A lone tyrosine on a strand sits beside the helices that make up the rest of this site on RelE, a toxin from a bacterial addiction module. The binder is a nanobody, with residues numbered sequentially along its chain.

Target sequence: MDWRVVYFREASGRSPVETFIDGLAIEEKVEITVGIDMLRSHGISLGRPWVAPLGKGLWELRIRSRRQLRILYFLHTEKTFVLLHGFVKKTREVPQSEIQIAARRMKQYLGR

Starting nanobody: DVQLVESGGGLVQPGGSLRLSCAASGRTSSILAMGWFRQAPGKAREFVVAIAGDYIYNDAVSLEGRFTISRDNAKNTVYLQINSLRPEDTAVYYCASSTRYVGRGIKEWSDYGYWGQGTLVTVSS

Folding the sequences together gives this model.
């Protein structure tokens, strides 16, 4: 049984997460594909070190490759994860600015 | 574009072994995953095994560990080793590759954009 994974899309149809992934090196694309597949396969059972909560319904998916990659997401209804924001983490903690981007997109997805 | 050519199919006895090959050519540096699928007569296409980076994806419980994927990067070739063959393994075996990720996953045939023509494996009863 698989969970659904959906990419947040702007009004133009563009997905910021897809755009982020498209800019990665091939090795990073492979590792992030594996990470997304783990989320799809395990759903809410997926735990550390793959995921961690960020508060207010937001979560981070952690992809360790040559760089520390993050995808911020939330659980929507009907077993659906919505991927909101991707970035390269260069600090110990997820910067508040990255969280704010994901939070804004979650609000947009849920009804603006 | 990526082209895939399978080889190694044929007629085998139950309990026997067979090794299938899939040679990739074209834009092979863009390949994210390589996988094997099979389709028995009258059945839906079924995932067998795939490799992405250092990760192997399989249904070991349902296939009882009889199917093993390996890769030769110098030849851009993946292999499917099939051991302890049974009549129910009779199928056309397809090699497939993905150069992008999509929402359904590595075990889903719809996530693979490039396919070989298939090679028939027949296990006599």
């Amino acid at each position: 049984m698989d969970w659904r994974v959906v990419y947040f899309r702007e009004a133009s149809g563009r997905s910021p997460v897809e755009t982020f992934i498209d800019g990665l090196a091939i090795e990073e694309k492979v590792e992030i594909t594996v990470g997304i597949d783990m989320l799809r396969s395990h759903g809410i059972s997926l735990g550390r070190p793959w995921v961690a909560p960020l508060g207010k319904g937001l979560w981070e998916l952690r992809i360790r490759s040559r760089r520390q990659l993050r995808i911020l997401y939330f659980l929507h209804t009907e077993k659906t994860f919505v991927l909101l924001h991707g970035f390269v983490k260069k600090t110990r903690e997820v910067p508040q600015s990255e969280i704010q981007i994901a939070a804004r997109r979650m609000k947009q997805y849920l009804g603006r | 574009d990526v082209q895939l050519v399978e080889s190694g199919g044929g007629l085998v006895q139950p309990g026997g072994s067979l090794r299938l090959s899939c040679a990739a050519s074209g834009r092979t540096s863009s390949i994210l995953a390589m996988g094997w699928f099979r389709q028995a007569p009258g059945k839906a296409r079924e995932f067998v095994v795939a490799i992405a980076g250092d990760y192997i994806y399989n249904d070991a419980v349902s296939l009882e560990g009889r199917f093993t994927i390996s890769r030769d990067n110098a030849k851009n070739t993946v292999y499917l080793q099939i051991n302890s063959l049974r009549p129910e393994d009779t199928a056309v075996y397809y090699c497939a590759s993905s150069t992008r990720y999509v929402g359904r996953g590595i075990k889903e045939w719809s996530d693979y954009g490039y396919w070989g023509q298939g090679t028939l494996v027949t296990v006599s009863s």

Every structure and outcome here is computed, and none has been checked by experiment. Each trial makes substitutions in the binder and is compared with the parent, the best design up to that point.

## Trial 1: Tyr55

If the binder carries Tyr55Thr, is binding predicted to get stronger? No, it is predicted to weaken. In the parent, this CDR2 tyrosine rests against the target's Val34, whereas the variant has no reliable docked position. Threonine is probably too short to replace the ring's broad surface.

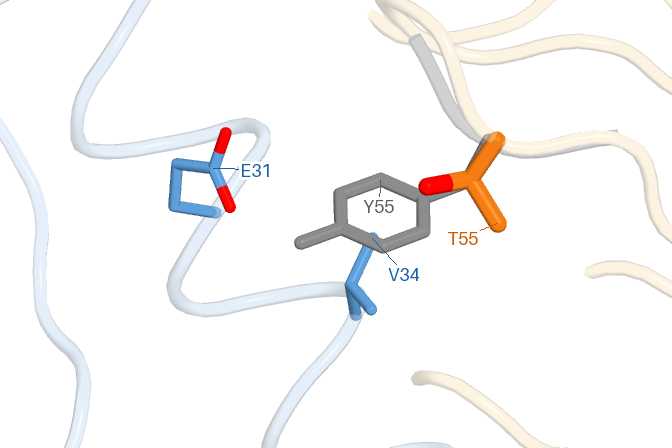
Tyr55Thr overlaid on the parent's pose near Glu31 and Val34, with the old side chain gray, the new one orange and target residues blue. Each close-up shows one of several predicted models, with close polar atoms joined by dashes; the discussion ignores those that don't recur across predictions.

## Trial 2: Ser29 and Leu32

If Ser29Gly and Leu32Asn go into CDR1, is the modelled complex more or less stable? Less stable. The binder's Ser29 only grazes the target's Ile26, but Leu32 lies against Ile26, Lys29 and Val30. The variant cannot be placed with confidence. A polar amide seems a poor match for that largely nonpolar patch, although the glycine may also contribute.

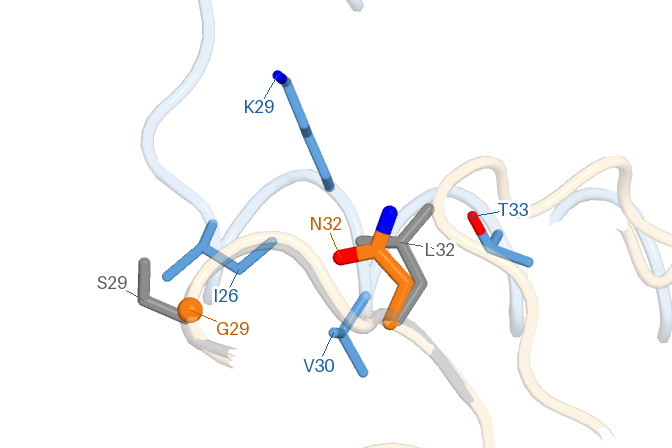
Leu32Asn and Ser29Gly overlaid on the parent's pose, by the target's Ile26, Lys29, Val30 and Thr33.

## Trial 3: Tyr101 and Gly103

Do Tyr101Phe and Gly103Pro sacrifice predicted binding strength? No, it improves greatly, and this design becomes the parent. In CDR3, Tyr101 sits against the target's Tyr7, Ile21 and Thr33 and hydrogen-bonds to the backbone of Glu18. Phenylalanine gives up that bond, extends the packing to Glu18 and Ile36, and bonds through its backbone to Asp22. Pro103 keeps glycine's backbone hydrogen bond to Arg40, adds one to Tyr7, and presses against Tyr7 and Glu18.

Elsewhere, the binder's Tyr55 gains contact with the target's Val30 and Glu31, and Tyr57 forms a hydrogen bond to Asp37. The binder's Ile106 loses its backbone bond to Asp37, while Glu108 is no longer near the like charge of the target's Asp2. Fuller packing and a stiffer loop are plausible causes, but this trial cannot divide the credit.

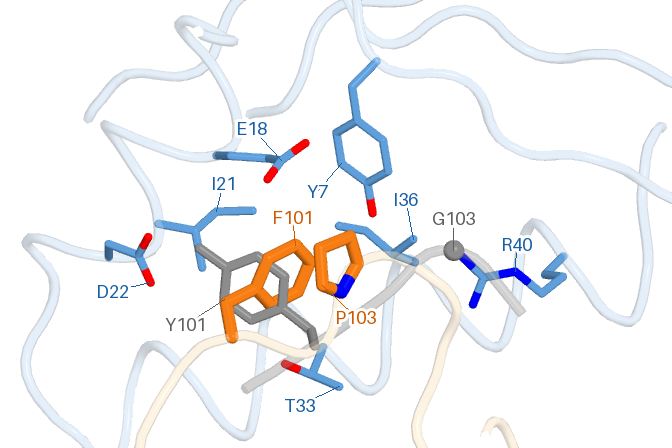
Tyr101Phe and Gly103Pro among the target's Tyr7, Glu18, Ile21, Asp22, Thr33, Ile36 and Arg40.

## Trial 4: Ile106

If the binder carries Ile106Val, is binding expected to get stronger? No, the prediction stays about the same, and the parent is kept. Isoleucine packs against the target's Thr33, while the shorter valine only brushes Thr33 and Asp37. The binder's Tyr55 also loses touch with Val30. Neither contact appears essential.

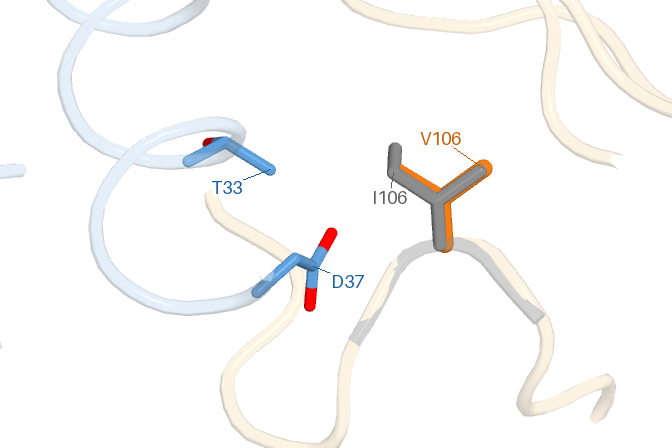
Ile106Val beside the target's Thr33 and Asp37.

## Trial 5: Pro103

With Pro103Gly, is the modelled complex more or less stable? Much less stable. Proline's packing on the target's Tyr7 and Glu18 and its backbone bonds to Tyr7 and Arg40 give way to faint contact with Val5 and Tyr7. The binder's Tyr55 lets go of Val30 and Glu31, though Ile106 gains Asp37. This reversal isolates the proline, which probably both supplies contact surface and holds the loop in shape.

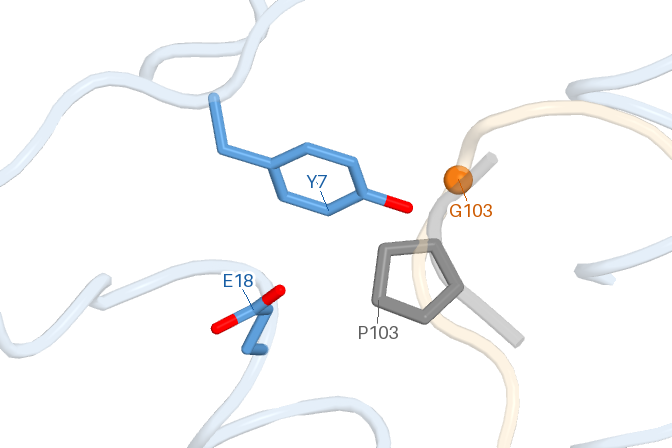
Pro103Gly beside the target's Tyr7 and Glu18.

## Trial 6: Ala52 and Pro103

Do Ala52Leu and Pro103Leu sacrifice predicted binding strength? Yes, they do. In CDR2, Leu52 packs against the target's Val30 and Thr33, where alanine merely skims Val30. Leu103 keeps the packing on Tyr7 and the backbone bond to Arg40, but loses the Tyr7 bond and the Glu18 contact. The binder's Tyr57 also leaves Asp37. Either substitution could be responsible.

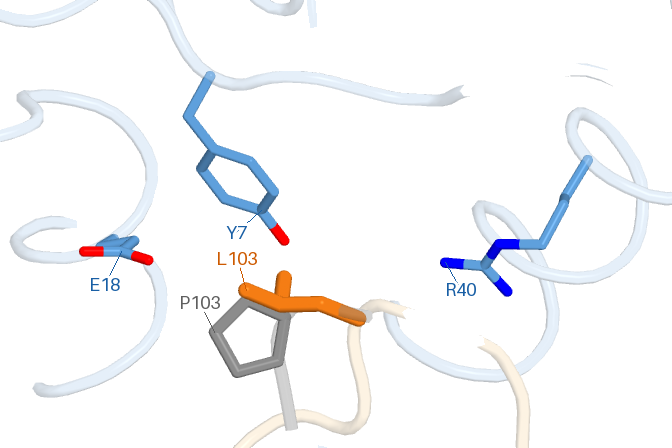
Pro103Leu near the target's Tyr7, Glu18 and Arg40.

## Trial 7: Pro103 and Ile106

If the binder carries Pro103Val and Ile106Val, is binding predicted to get stronger? No, it is predicted to weaken sharply. Like leucine, Val103 retains the Tyr7 packing and Arg40 bond but drops proline's other contacts, and Val106 only skims the target's Thr33 and Asp37. The binder's Phe101 loses Thr33 and Tyr55 loses Val30, although Arg104 gains a backbone bond to Arg40. Since Ile106Val alone is neutral, losing the proline is the likely cause.

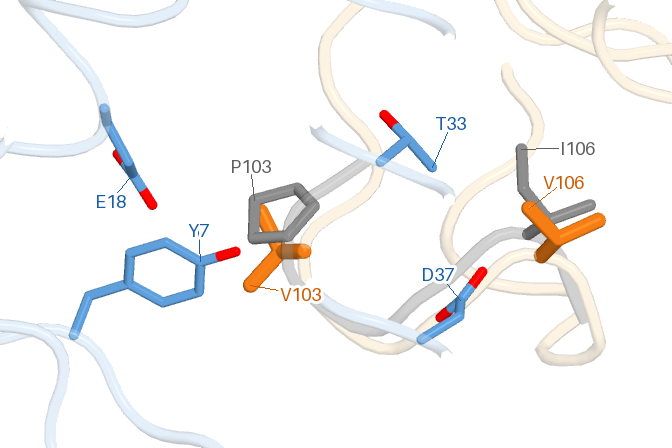
Pro103Val and Ile106Val with the target's Tyr7, Glu18, Thr33 and Asp37.

## Trial 8: Ala52 and Tyr55

If Ala52Ile and Tyr55Phe go in, is the modelled complex more or less stable? Less stable. Ile52 turns alanine's light touch on the target's Val30 into packing on Val30 and Thr33. Phe55 still covers Val30 and Val34 but, lacking a hydroxyl, loses tyrosine's hydrogen bond and packing with Glu31. The binder's Tyr57 loses its bond to Asp37, as it does alongside Leu52, so bulk at position 52 may disturb CDR2. The two effects cannot be separated here.

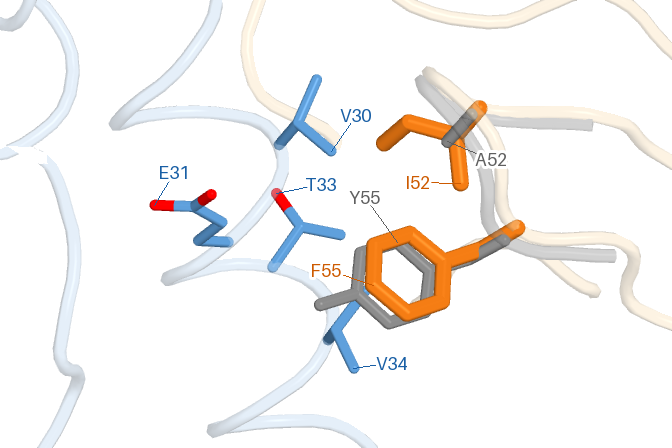
Tyr55Phe and Ala52Ile against the target's Val30, Glu31, Thr33 and Val34.

## Trial 9: Leu32 and Ile106

Do Leu32Ile and Ile106Met cost predicted binding strength? Yes, some is lost. Ile32 meets the same target residues as leucine, namely Ile26, Lys29 and Val30, while Met106 packs on Asp37 in place of Thr33. The binder's Tyr55 trades Val30 and Glu31 for packing and a hydrogen bond with Asp37, and Tyr57 gains a bond to the target's Asp2. This rearrangement of CDR2 may be the cost, but it cannot be pinned on either substitution.

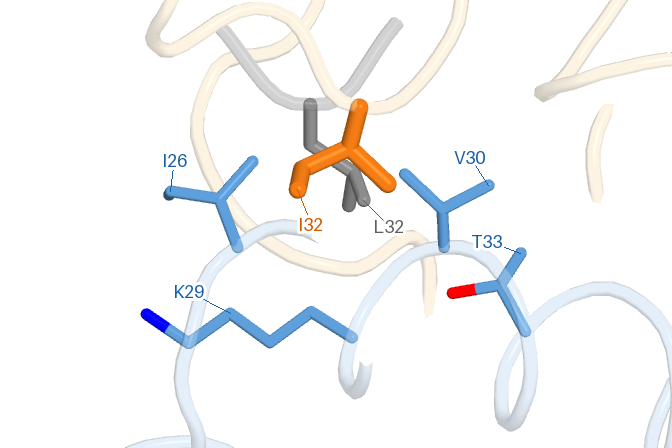
Leu32Ile against the target's Ile26, Lys29, Val30 and Thr33.

## Trial 10: Gly105 and Ile106

If the binder carries Gly105Asp and Ile106Leu, is binding expected to get stronger? No, it is expected to be far weaker. The parent's Gly105 lies lightly against the target's Asp37 and Arg40, and Ile106 against Thr33, but the variant finds no dependable pose. Aspartate could be repelled by Asp37 or strain a turn that needs glycine. Leucine's share is unknown.

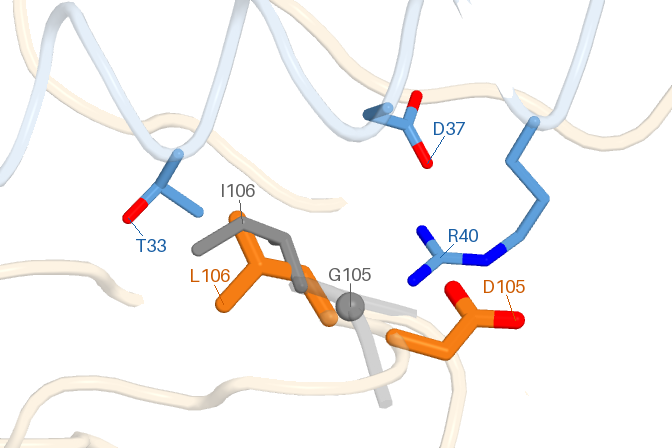
Gly105Asp and Ile106Leu near the target's Thr33, Asp37 and Arg40.

## Trial 11: Leu32

With Leu32Gln, is the modelled complex more or less stable? Far less stable. Leucine's fit against the target's Ile26, Lys29 and Val30 is replaced by no trustworthy binding arrangement. Glutamine is similar in size but polar, which suggests that this patch needs a hydrocarbon side chain, in keeping with the earlier asparagine variant.

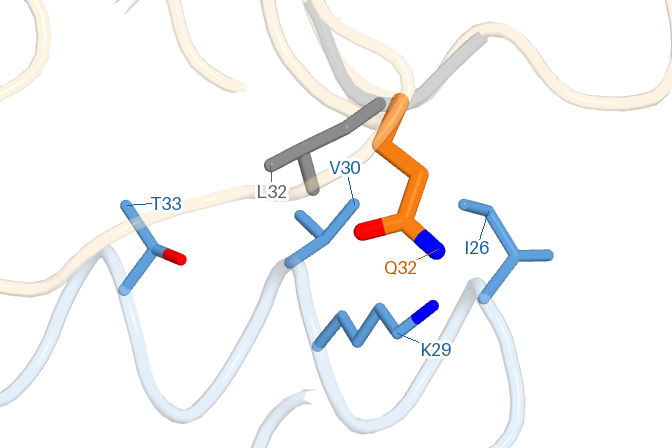
Leu32Gln overlaid on the parent's pose, by the target's Ile26, Lys29, Val30 and Thr33.

## Trial 12: Leu32 and Val102

Do Leu32Gln and Val102Gly sacrifice predicted binding strength? Yes, heavily. The parent's Leu32 covers the target's Ile26, Lys29 and Val30, and Val102 just reaches Thr33, while the variant's placement is uncertain. Glutamine alone has this effect, so the trial shows only that Gly102 does not rescue it.

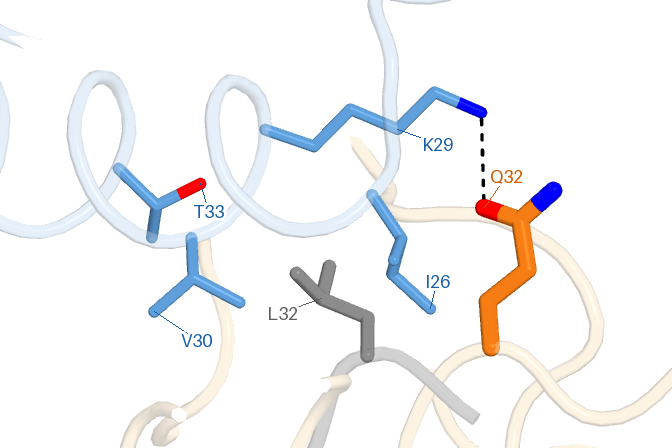
Leu32Gln near the target's Ile26, Lys29, Val30 and Thr33.

## Trial 13: Val102 and Ile106

If the binder carries Val102Pro and Ile106Val, is binding predicted to get stronger? Yes, and this design becomes the parent. Pro102 sits firmly against the target's Thr33, which Val102 only grazes. Val106 loosens its own contact with Thr33 and brushes Asp37, and the binder's Tyr55 loses Val30. Because Ile106Val alone changes little, the gain probably comes from the proline, which may also stiffen the loop beside Pro103.

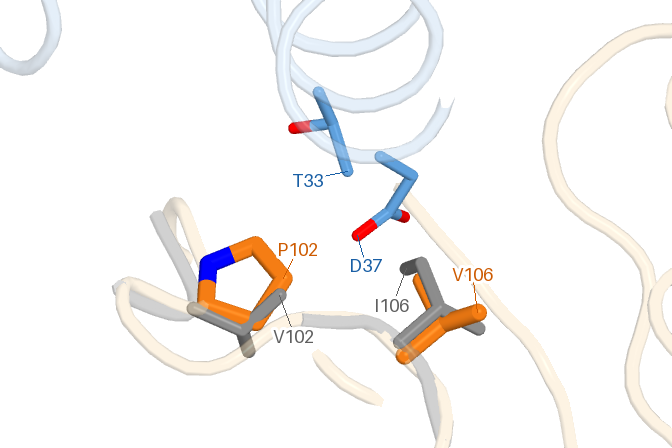
Ile106Val and Val102Pro beside the target's Thr33 and Asp37.

## Trial 14: Arg104

If Arg104Asn goes in, is the modelled complex more or less stable? More stable, and the substitution is carried forward. Both side chains make only glancing contact with the target's Arg40, so the contacts do not explain the gain. Removing a positive charge near that arginine is one possibility.

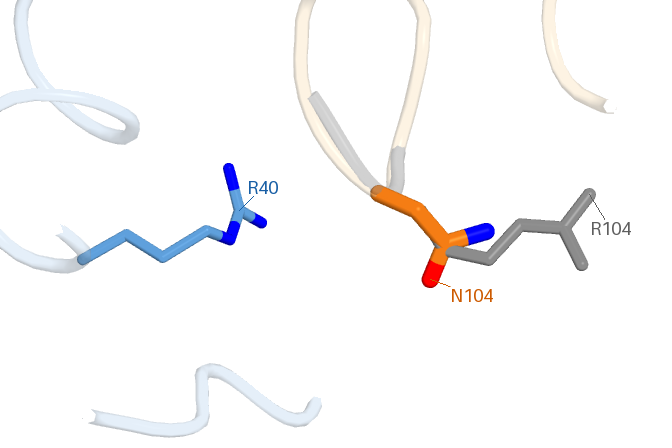
Arg104Asn beside the target's Arg40.

## Trial 15: Gly53 and Asn104

Do Gly53Glu and Asn104Lys sacrifice predicted binding strength? Yes, by a wide margin. The parent's Gly53, in CDR2, skims the target's Val30, and Asn104 skims Arg40. No convincing complex emerges for the variant. Glutamate may crowd a helix that is already acidic, and lysine restores positive charge near Arg40, but neither is tested alone.

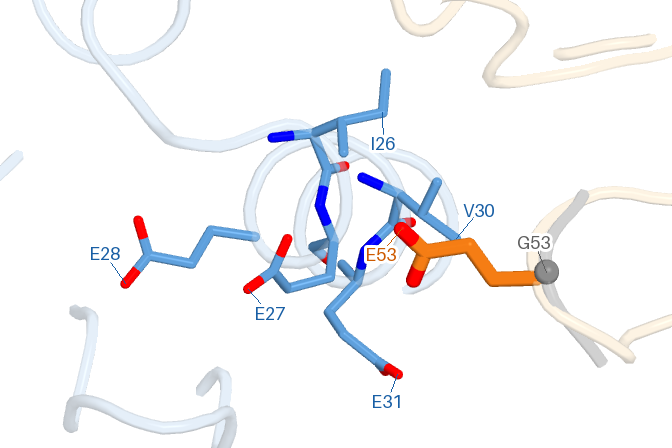
Gly53Glu overlaid on the parent's pose, near the target's Ile26, Glu27, Glu28, Val30 and Glu31.

## Trial 16: Tyr55 and Phe101

If the binder carries Tyr55Arg and Phe101Trp, is binding expected to get stronger? No, it is expected to fall steeply. In the parent, Tyr55 bonds to the target's Glu31 and rests on Glu31 and Val34, while Phe101 nestles among Tyr7, Ile21, Thr33 and Ile36. The variant does not dock reliably. Tryptophan may be too large for that space, or arginine, though able to pair with glutamate, may be a poor stand-in for a ring.

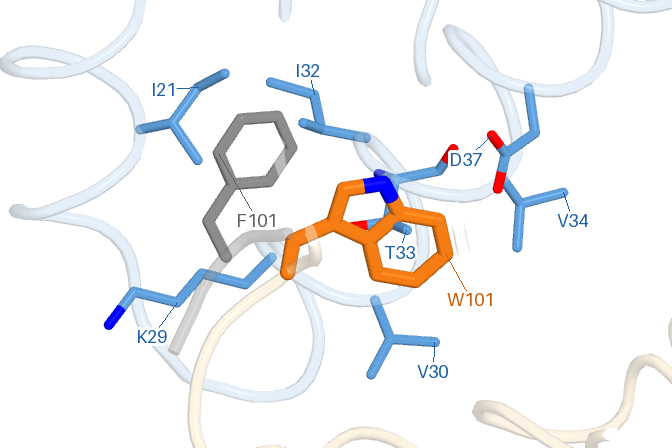
Phe101Trp overlaid on the parent's pose, with target residues including Ile21, Val30, Thr33 and Val34.

## Trial 17: Leu32

With Leu32Phe, is the modelled complex more or less stable? Much less stable. Leucine in this parent contacts the target's Ile26, Lys29, Val30 and Thr33, but phenylalanine keeps only Lys29 and Val30. The binder's Tyr55 loses its bond to Glu31, and Tyr57 leaves Asp37. New salt bridges from the binder's Arg100 to the target's Glu18 and Asp22 do not make up the loss. The larger ring seems to shift the binder, so being nonpolar is not enough here.

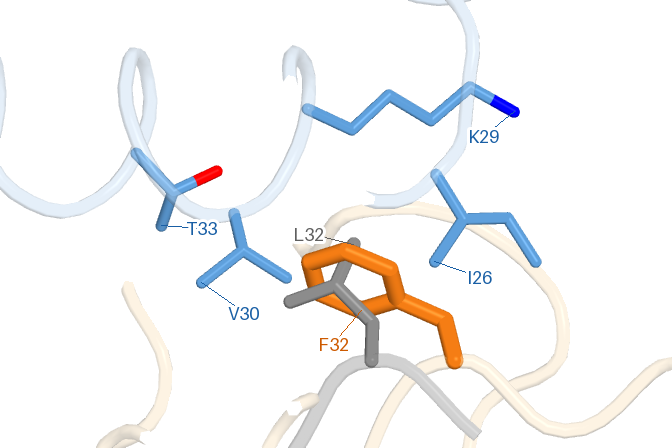
Leu32Phe against the target's Ile26, Lys29, Val30 and Thr33.

## Trial 18: Pro103

Does Pro103Ile sacrifice predicted binding strength? Yes, a great deal. Isoleucine packs on the target's Tyr7 and Glu18 and keeps the backbone bond to Arg40, but loses proline's bond to Tyr7. The binder's Leu32 slips off Lys29, and Val106 loses a backbone bond to Asp37. Every replacement tried here lacks the Tyr7 bond, suggesting that proline's control of the backbone matters more than nonpolar bulk.

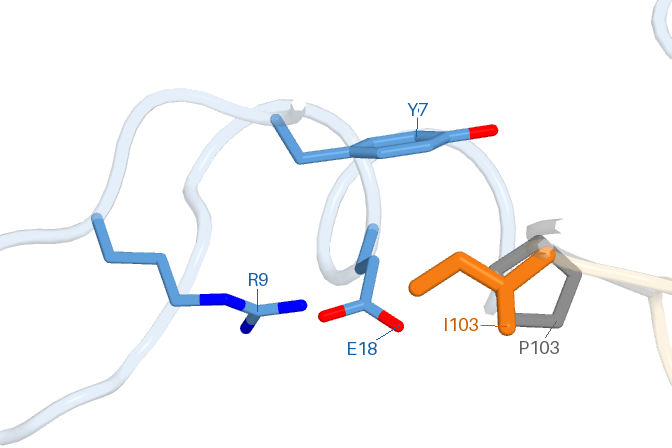
Pro103Ile near the target's Tyr7, Arg9 and Glu18.

## What the target wants

The best design comes from trial 14 and is predicted to bind far better than the starting nanobody, with a confidently modelled interface. It carries Tyr101Phe, Val102Pro, Gly103Pro, Arg104Asn and Ile106Val.

Final nanobody: DVQLVESGGGLVQPGGSLRLSCAASGRTSSILAMGWFRQAPGKAREFVVAIAGDYIYNDAVSLEGRFTISRDNAKNTVYLQINSLRPEDTAVYYCASSTRFPPNGVKEWSDYGYWGQGTLVTVSS

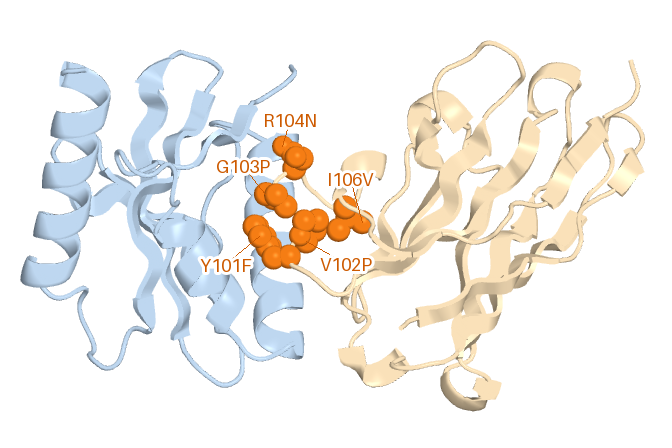
The final complex, with the target pale blue, the binder pale orange and the side chains that differ from the start as orange spheres.

In CDR3, the predictions favor Phe101 among the target's Tyr7, Ile21, Thr33 and Ile36, followed by Pro102 on Thr33 and Pro103 on Tyr7. The case for Pro103, whose backbone bonds to Tyr7 and Arg40, is the firmest, while phenylalanine's own contribution is never isolated. Neutral asparagine is preferred to arginine at position 104, and position 106 accepts valine or isoleucine.

In CDR1, they favor Leu32, a medium-sized aliphatic side chain, on the target's Ile26, Lys29, Val30 and Thr33. In CDR2, they favor Tyr55, whose ring covers the target's Val34 and which hydrogen-bonds to Glu31, together with Tyr57 bonded to Asp37.

The predictions argue against a polar or aromatic side chain at binder position 32, threonine at 55, and replacing Pro103. They also discourage bulk at 52 and 101 and acidic residues in place of Gly53 and Gly105, though that evidence comes only from paired substitutions.